# Side-chain changes in a minibinder against a bacterial CSD domain-containing protein

The target is a bacterial CSD domain-containing protein: MATGRVKWFNEVKGFGFIEDETGVDVFVHYTAVLDRDNKILPEGEMVEYNKLDTERGPQAEAVRLLNERPKEL

The starting minibinder is: SSKRRMKKFAKRIFKEMPGFRKRKPQVPKLIRELSSGKEEAEEEAMMWLYGILASFFRREGEKELEKEVKKLF

All structures and binding outcomes here are computed, and none has been measured.

1. With serine in place of the binder's Glu44 and alanine in place of Ile52, both in helix 4, predicted affinity stands below that of the starting design. Glu44 lies against target Arg56 in a salt bridge, while Ile52 only grazes target Phe17 and Arg56. Losing the charge pair may be the cost, but the variant has no reliable pose to confirm it. The start remains the working design.

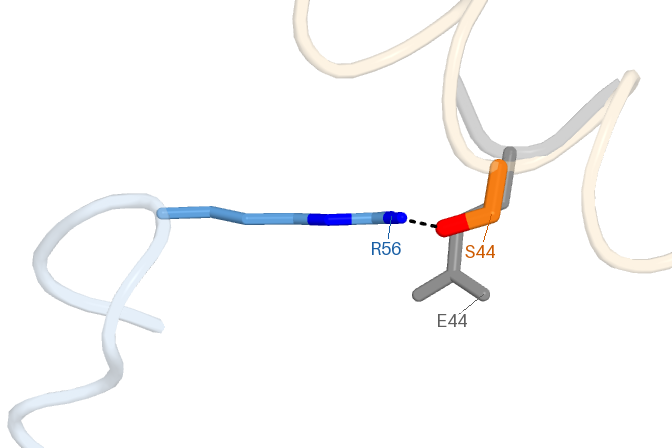
Serine (orange) in place of binder Glu44 (gray), with target Arg56 (blue). Dashes in these pictures mark polar contacts in a single prediction; some don't hold up in repeat predictions, and the text doesn't count them.

2. With arginine in place of binder Glu33 in helix 3 and tyrosine in place of Trp48 in helix 4, computed affinity turns out lower. Glu33 pairs with target Arg56, and Trp48 rests on target Phe27, Arg56, Gly57 and Gln59. The variant's placement is uncertain, but charge repulsion and a smaller ring could each hurt.

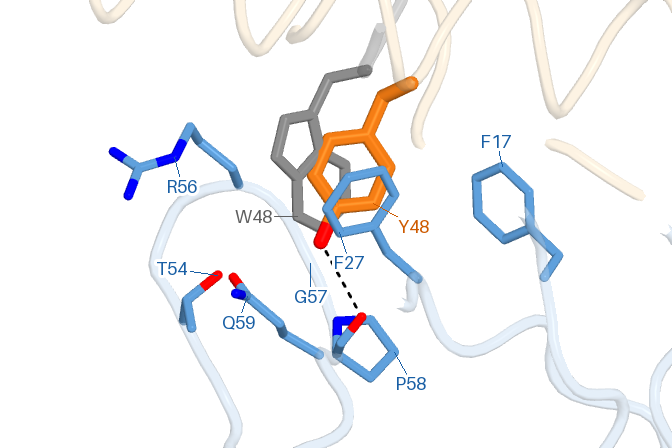
Tyrosine in place of binder Trp48, with target Phe27, Arg56, Gly57 and Gln59.

3. The changes are glutamate in place of binder Trp48 and glutamine in place of Arg58, and the predicted hold is looser. A small acid replaces the broad indole, and helix 4 also gives up the arginine that leans on target Lys7. I suspect the missing ring, though without a dependable pose that is only an inference.

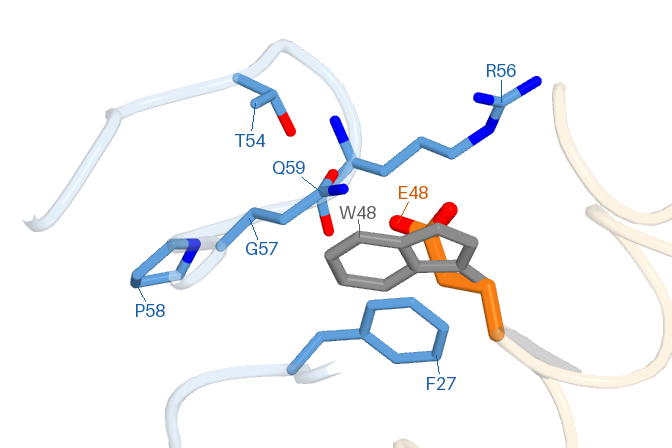
Glutamate in place of binder Trp48, laid onto the earlier pose beside target Phe27, Arg56 and Gln59.

4. With histidine in place of binder Lys29 in helix 3 and asparagine in place of Trp48, modelled affinity falls below the working design's. Histidine is a poor substitute in Lys29's salt bridge to target Glu55, and asparagine offers much less surface than tryptophan. Either could matter, and the new contacts cannot be read with confidence.

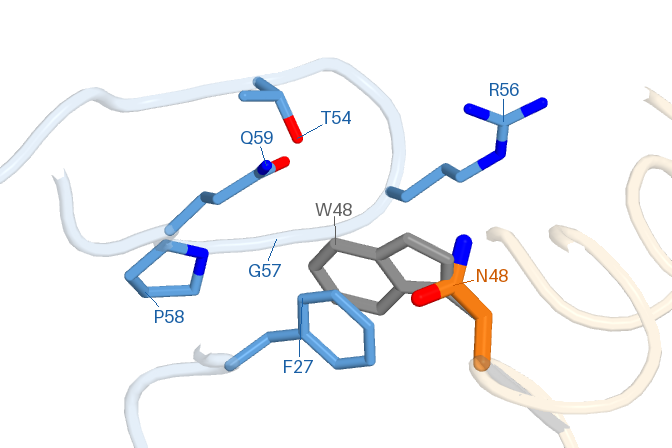
Asparagine in place of binder Trp48, overlaid on the earlier pose near target Phe27, Arg56 and Gly57.

5. With arginine in place of binder Leu30 and glutamine in place of Glu33, expected affinity comes out lower. Both original helix 3 residues meet target Arg56, the leucine by packing and the glutamate by charge. No convincing pose emerges, but adding a positive charge and removing a negative one beside an arginine is plausibly unfavorable.

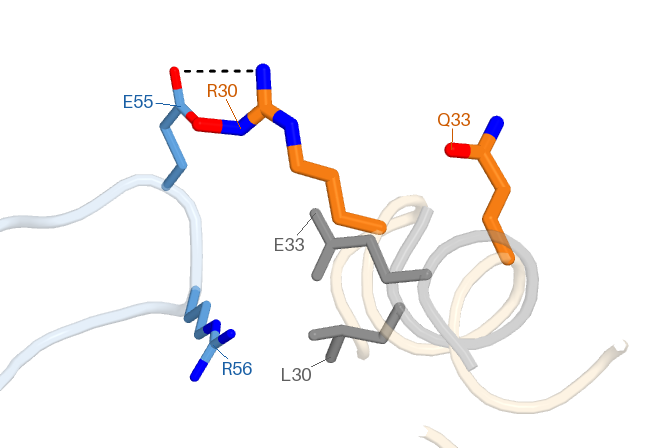
Arginine and glutamine in place of binder Leu30 and Glu33, with target Glu55 and Arg56.

6. Phenylalanine goes in place of binder Lys29 and threonine in place of Ser55, and the predicted hold is far tighter. Phe29 trades the salt bridge to target Glu55 for packing against the same residue. In helix 4, where serine only brushes the target, Thr55 meets target Lys7 and hydrogen-bonds to Trp8, its extra methyl perhaps helping to orient the hydroxyl. The credit cannot be divided, and both changes enter the working design.

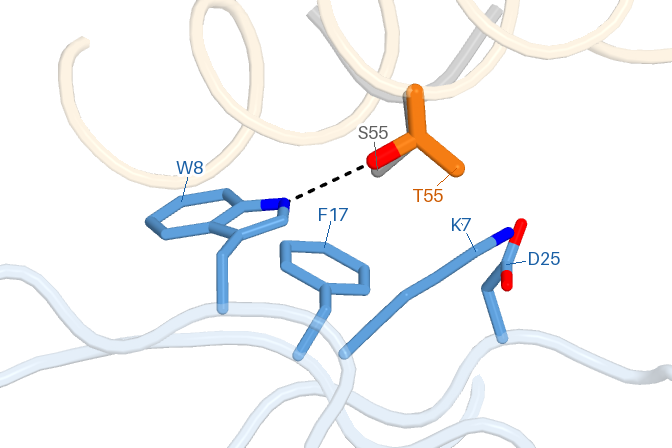
Threonine in place of binder Ser55, with target Lys7, Trp8, Phe17 and Asp25.

7. With tryptophan in place of binder Met47 and asparagine in place of Arg58, both in helix 4, computed affinity stands below the new working design's. Trp47 covers target Phe15, Phe27 and His29, as methionine does, while Asn58 gives up a salt bridge to target Glu43. Binder Arg59 gains one to target Glu19, but binder Glu44 and Trp48 lose their packing on target Arg56 and Phe17, respectively. The bulkier ring may be unsettling its neighbors.

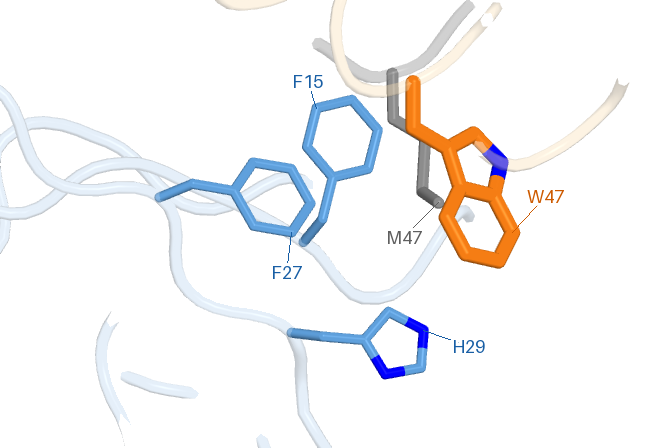
Tryptophan in place of binder Met47, with target Phe15, Phe27 and His29.

8. With tyrosine in place of binder Lys24 and leucine in place of Ile52, predicted affinity turns out higher. The lysine, in a loop, has no lasting partner, whereas Tyr24 hydrogen-bonds to target Asp25. Leu52 settles onto target Phe17, perhaps because it branches farther from the backbone. Binder Arg23 also gains a salt bridge to target Asp25, although binder Glu44 loses its bridge to target Arg56. Both changes are carried forward.

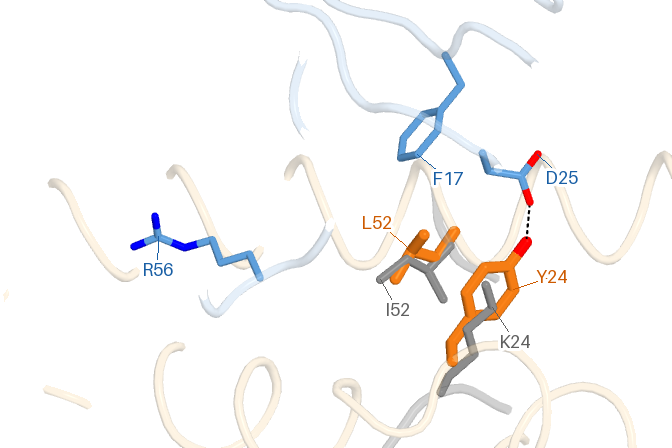
Leucine and tyrosine in place of binder Ile52 and Lys24, with target Phe17, Asp25 and Arg56.

9. The changes are tyrosine in place of binder Arg23 in helix 2 and phenylalanine in place of Met47, and the modelled hold is far looser. Arg23 pairs with target Asp25 and hydrogen-bonds to the backbone of target Gly23. Tyrosine lacks that charge, and a rigid ring at 47 may fit the target's aromatics less well than flexible methionine. The variant cannot be placed reliably, so both explanations stay open.

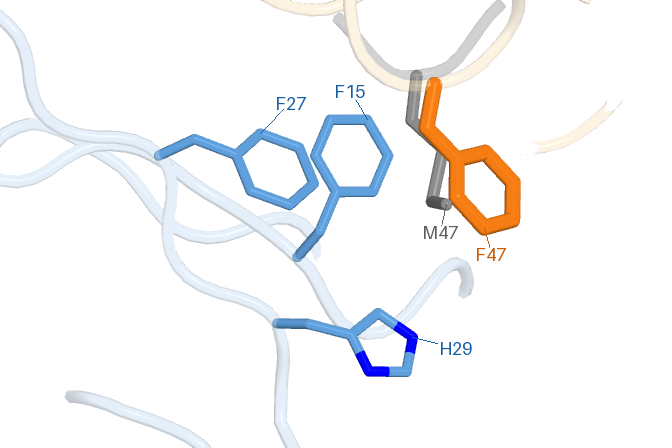
Phenylalanine in place of binder Met47, with target Phe15, Phe27 and His29.

10. With isoleucine in place of binder Met47 and methionine in place of Trp48, expected affinity lies far below the working design's. Ile47 keeps target Phe15 and Phe27 but misses His29, and Met48 keeps target Phe27 and Arg56 but misses Phe17 and Gly57. Despite some new contacts nearby, binder Gln26 loses its hydrogen bond to the target's Arg56 backbone, and binder Tyr50 leaves target Trp8. Shape seems to matter here beyond hydrophobicity.

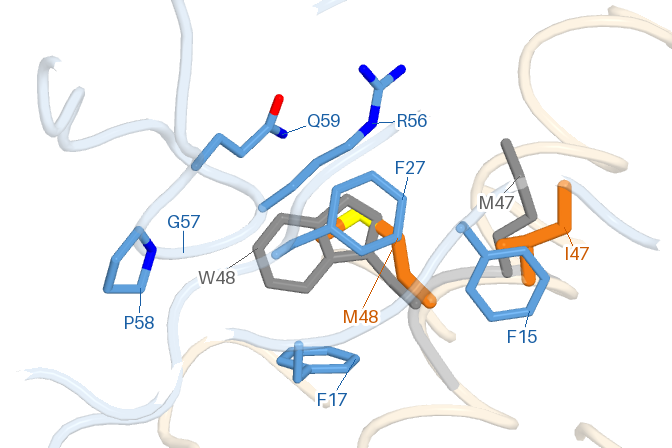
Methionine and isoleucine in place of binder Trp48 and Met47, with target Phe15, Phe17, Phe27 and Arg56.

11. With methionine in place of binder Glu44, computed affinity is essentially unchanged. Met44 still lies along target Arg56 and also reaches Phe27, to no evident benefit. The charge at 44 appears dispensable at this stage, and the working design keeps its glutamate.

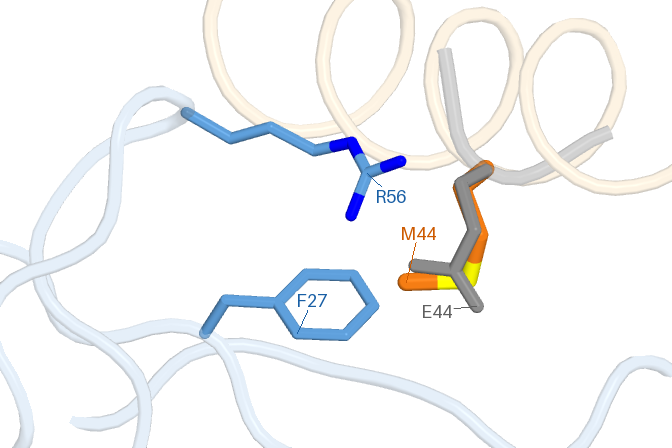
Methionine in place of binder Glu44, with target Phe27 and Arg56.

12. Asparagine goes in place of binder Glu33 and tyrosine in place of Leu52, and the predicted hold is about the same. Asn33 drops the salt bridge to target Arg56, while binder Glu44 picks one up. Tyr52 stays on target Phe17 and adds a hydrogen bond to the Arg56 backbone, but binder Met47 and Trp48 lose target His29 and Phe17, respectively. Gains and losses may cancel, and neither change is kept.

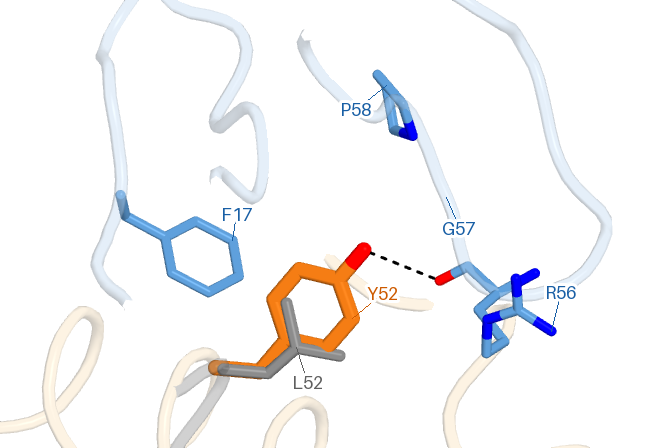
Tyrosine in place of binder Leu52, with target Phe17, Arg56, Gly57 and Pro58.

13. With leucine in place of binder Ala54 in helix 4, modelled affinity stands above the working design's. Alanine makes no consistent contact, whereas leucine reaches target Trp8, and covering more of that indole probably accounts for the gain. Binder Tyr24 also closes against target Asp25, and the backbone of binder Phe73 hydrogen-bonds to target Lys13. Leu54 joins the working design.

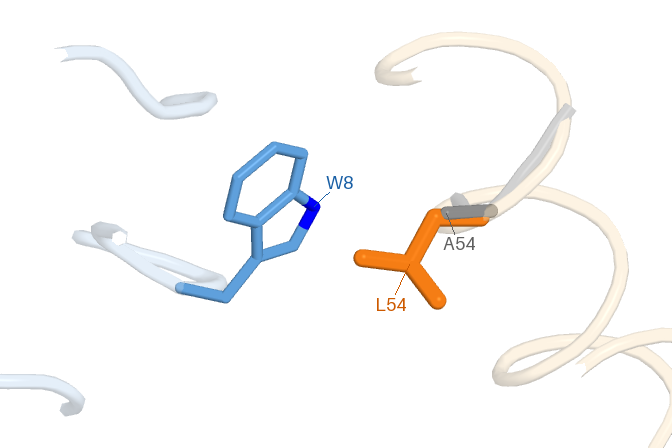
Leucine in place of binder Ala54, with target Trp8.

14. With phenylalanine in place of binder Leu30, predicted affinity turns out far lower. The ring still touches target Arg56, but binder Gln26 loses both its packing there and its hydrogen bond to that backbone, and binder Trp48 comes off target Pro58. Salt bridges regained by binder Glu44 and Arg58 do not compensate. The larger side chain probably crowds the arrangement around target Arg56.

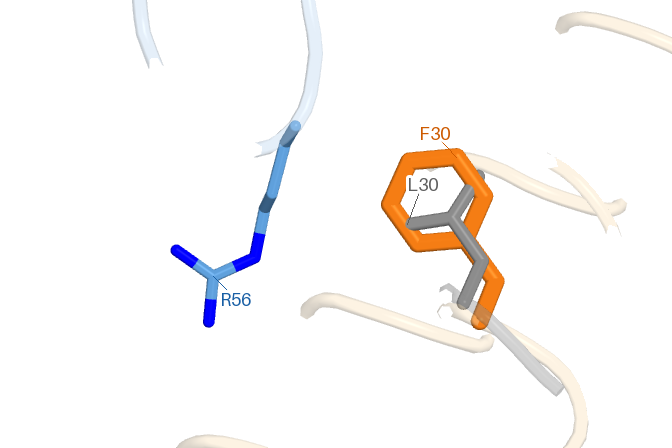
Phenylalanine in place of binder Leu30, with target Arg56.

15. The change is glutamine in place of binder Glu44, and the computed hold is neither appreciably tighter nor looser. The amide rests on target Arg56 much as the acid does, again suggesting that this position can do without a charge. Glu44 stays.

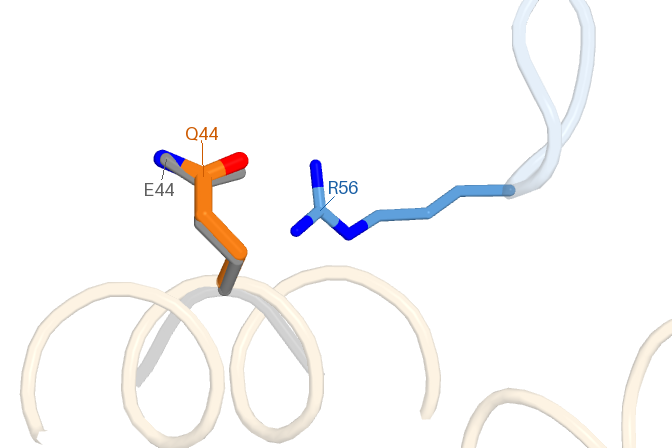
Glutamine in place of binder Glu44, with target Arg56.

16. With phenylalanine in place of binder Trp48 and arginine in place of Leu54, expected affinity stands far below the working design's. Phe48 retains target Phe27 and Arg56 but no longer reaches Phe17, Gly57 or Pro58. Arg54 still lies on target Trp8, while binder Phe73 loses its hydrogen bond to target Lys13. The smaller ring looks the likelier cause, though the trial does not isolate it.

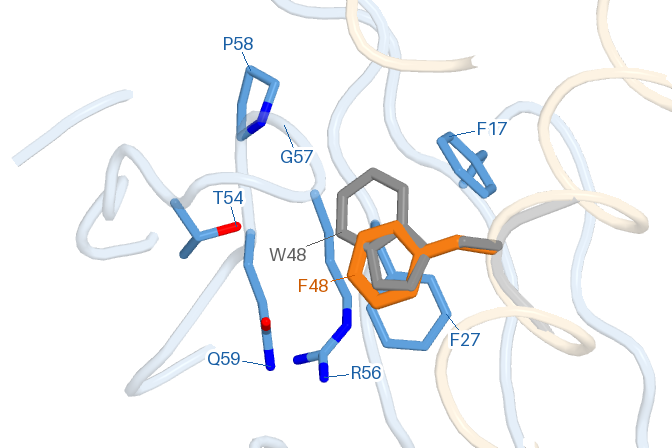
Phenylalanine in place of binder Trp48, with target Phe17, Phe27, Arg56, Gly57 and Pro58.

The best design is that of trial 13, which carries Tyr24, Phe29, Leu52, Leu54 and Thr55 and is predicted to bind far more tightly than the start: SSKRRMKKFAKRIFKEMPGFRKRYPQVPFLIRELSSGKEEAEEEAMMWLYGLLLTFFRREGEKELEKEVKKLF

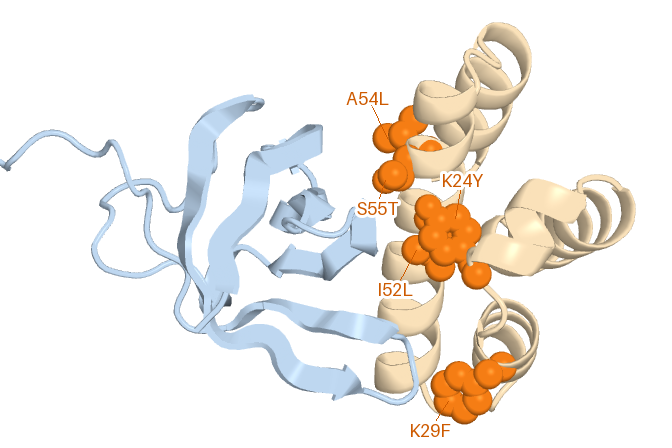
The final complex, with the target pale blue, the binder pale orange and the side chains that differ from the start as orange spheres.

The predictions favor a binder that covers the target's exposed aromatics with well-fitted side chains from helix 4. That means methionine at 47 against target Phe15, Phe27 and His29, and tryptophan at 48 spanning from target Phe17 and Phe27 to Arg56, Gly57 and Pro58. Leucine at 52 sits on target Phe17, while binder Tyr50, Leu54 and the hydrogen-bonding Thr55 gather around target Trp8. Of the retained changes, only Leu54 is tested alone.

Around that core, the models favor binder Gln26, Leu30 and Glu33 enclosing target Arg56, binder Phe29 on target Glu55, and binder Arg23 and Tyr24 as polar partners for target Asp25. Binder position 44 accepts glutamate, glutamine or methionine, all fairly long side chains.

The clearest thing to avoid is phenylalanine at binder position 30. Every variant that replaces Met47 or Trp48 is also predicted to bind more weakly, as are those that put arginine at 30 or 33, although each of these carries a second change.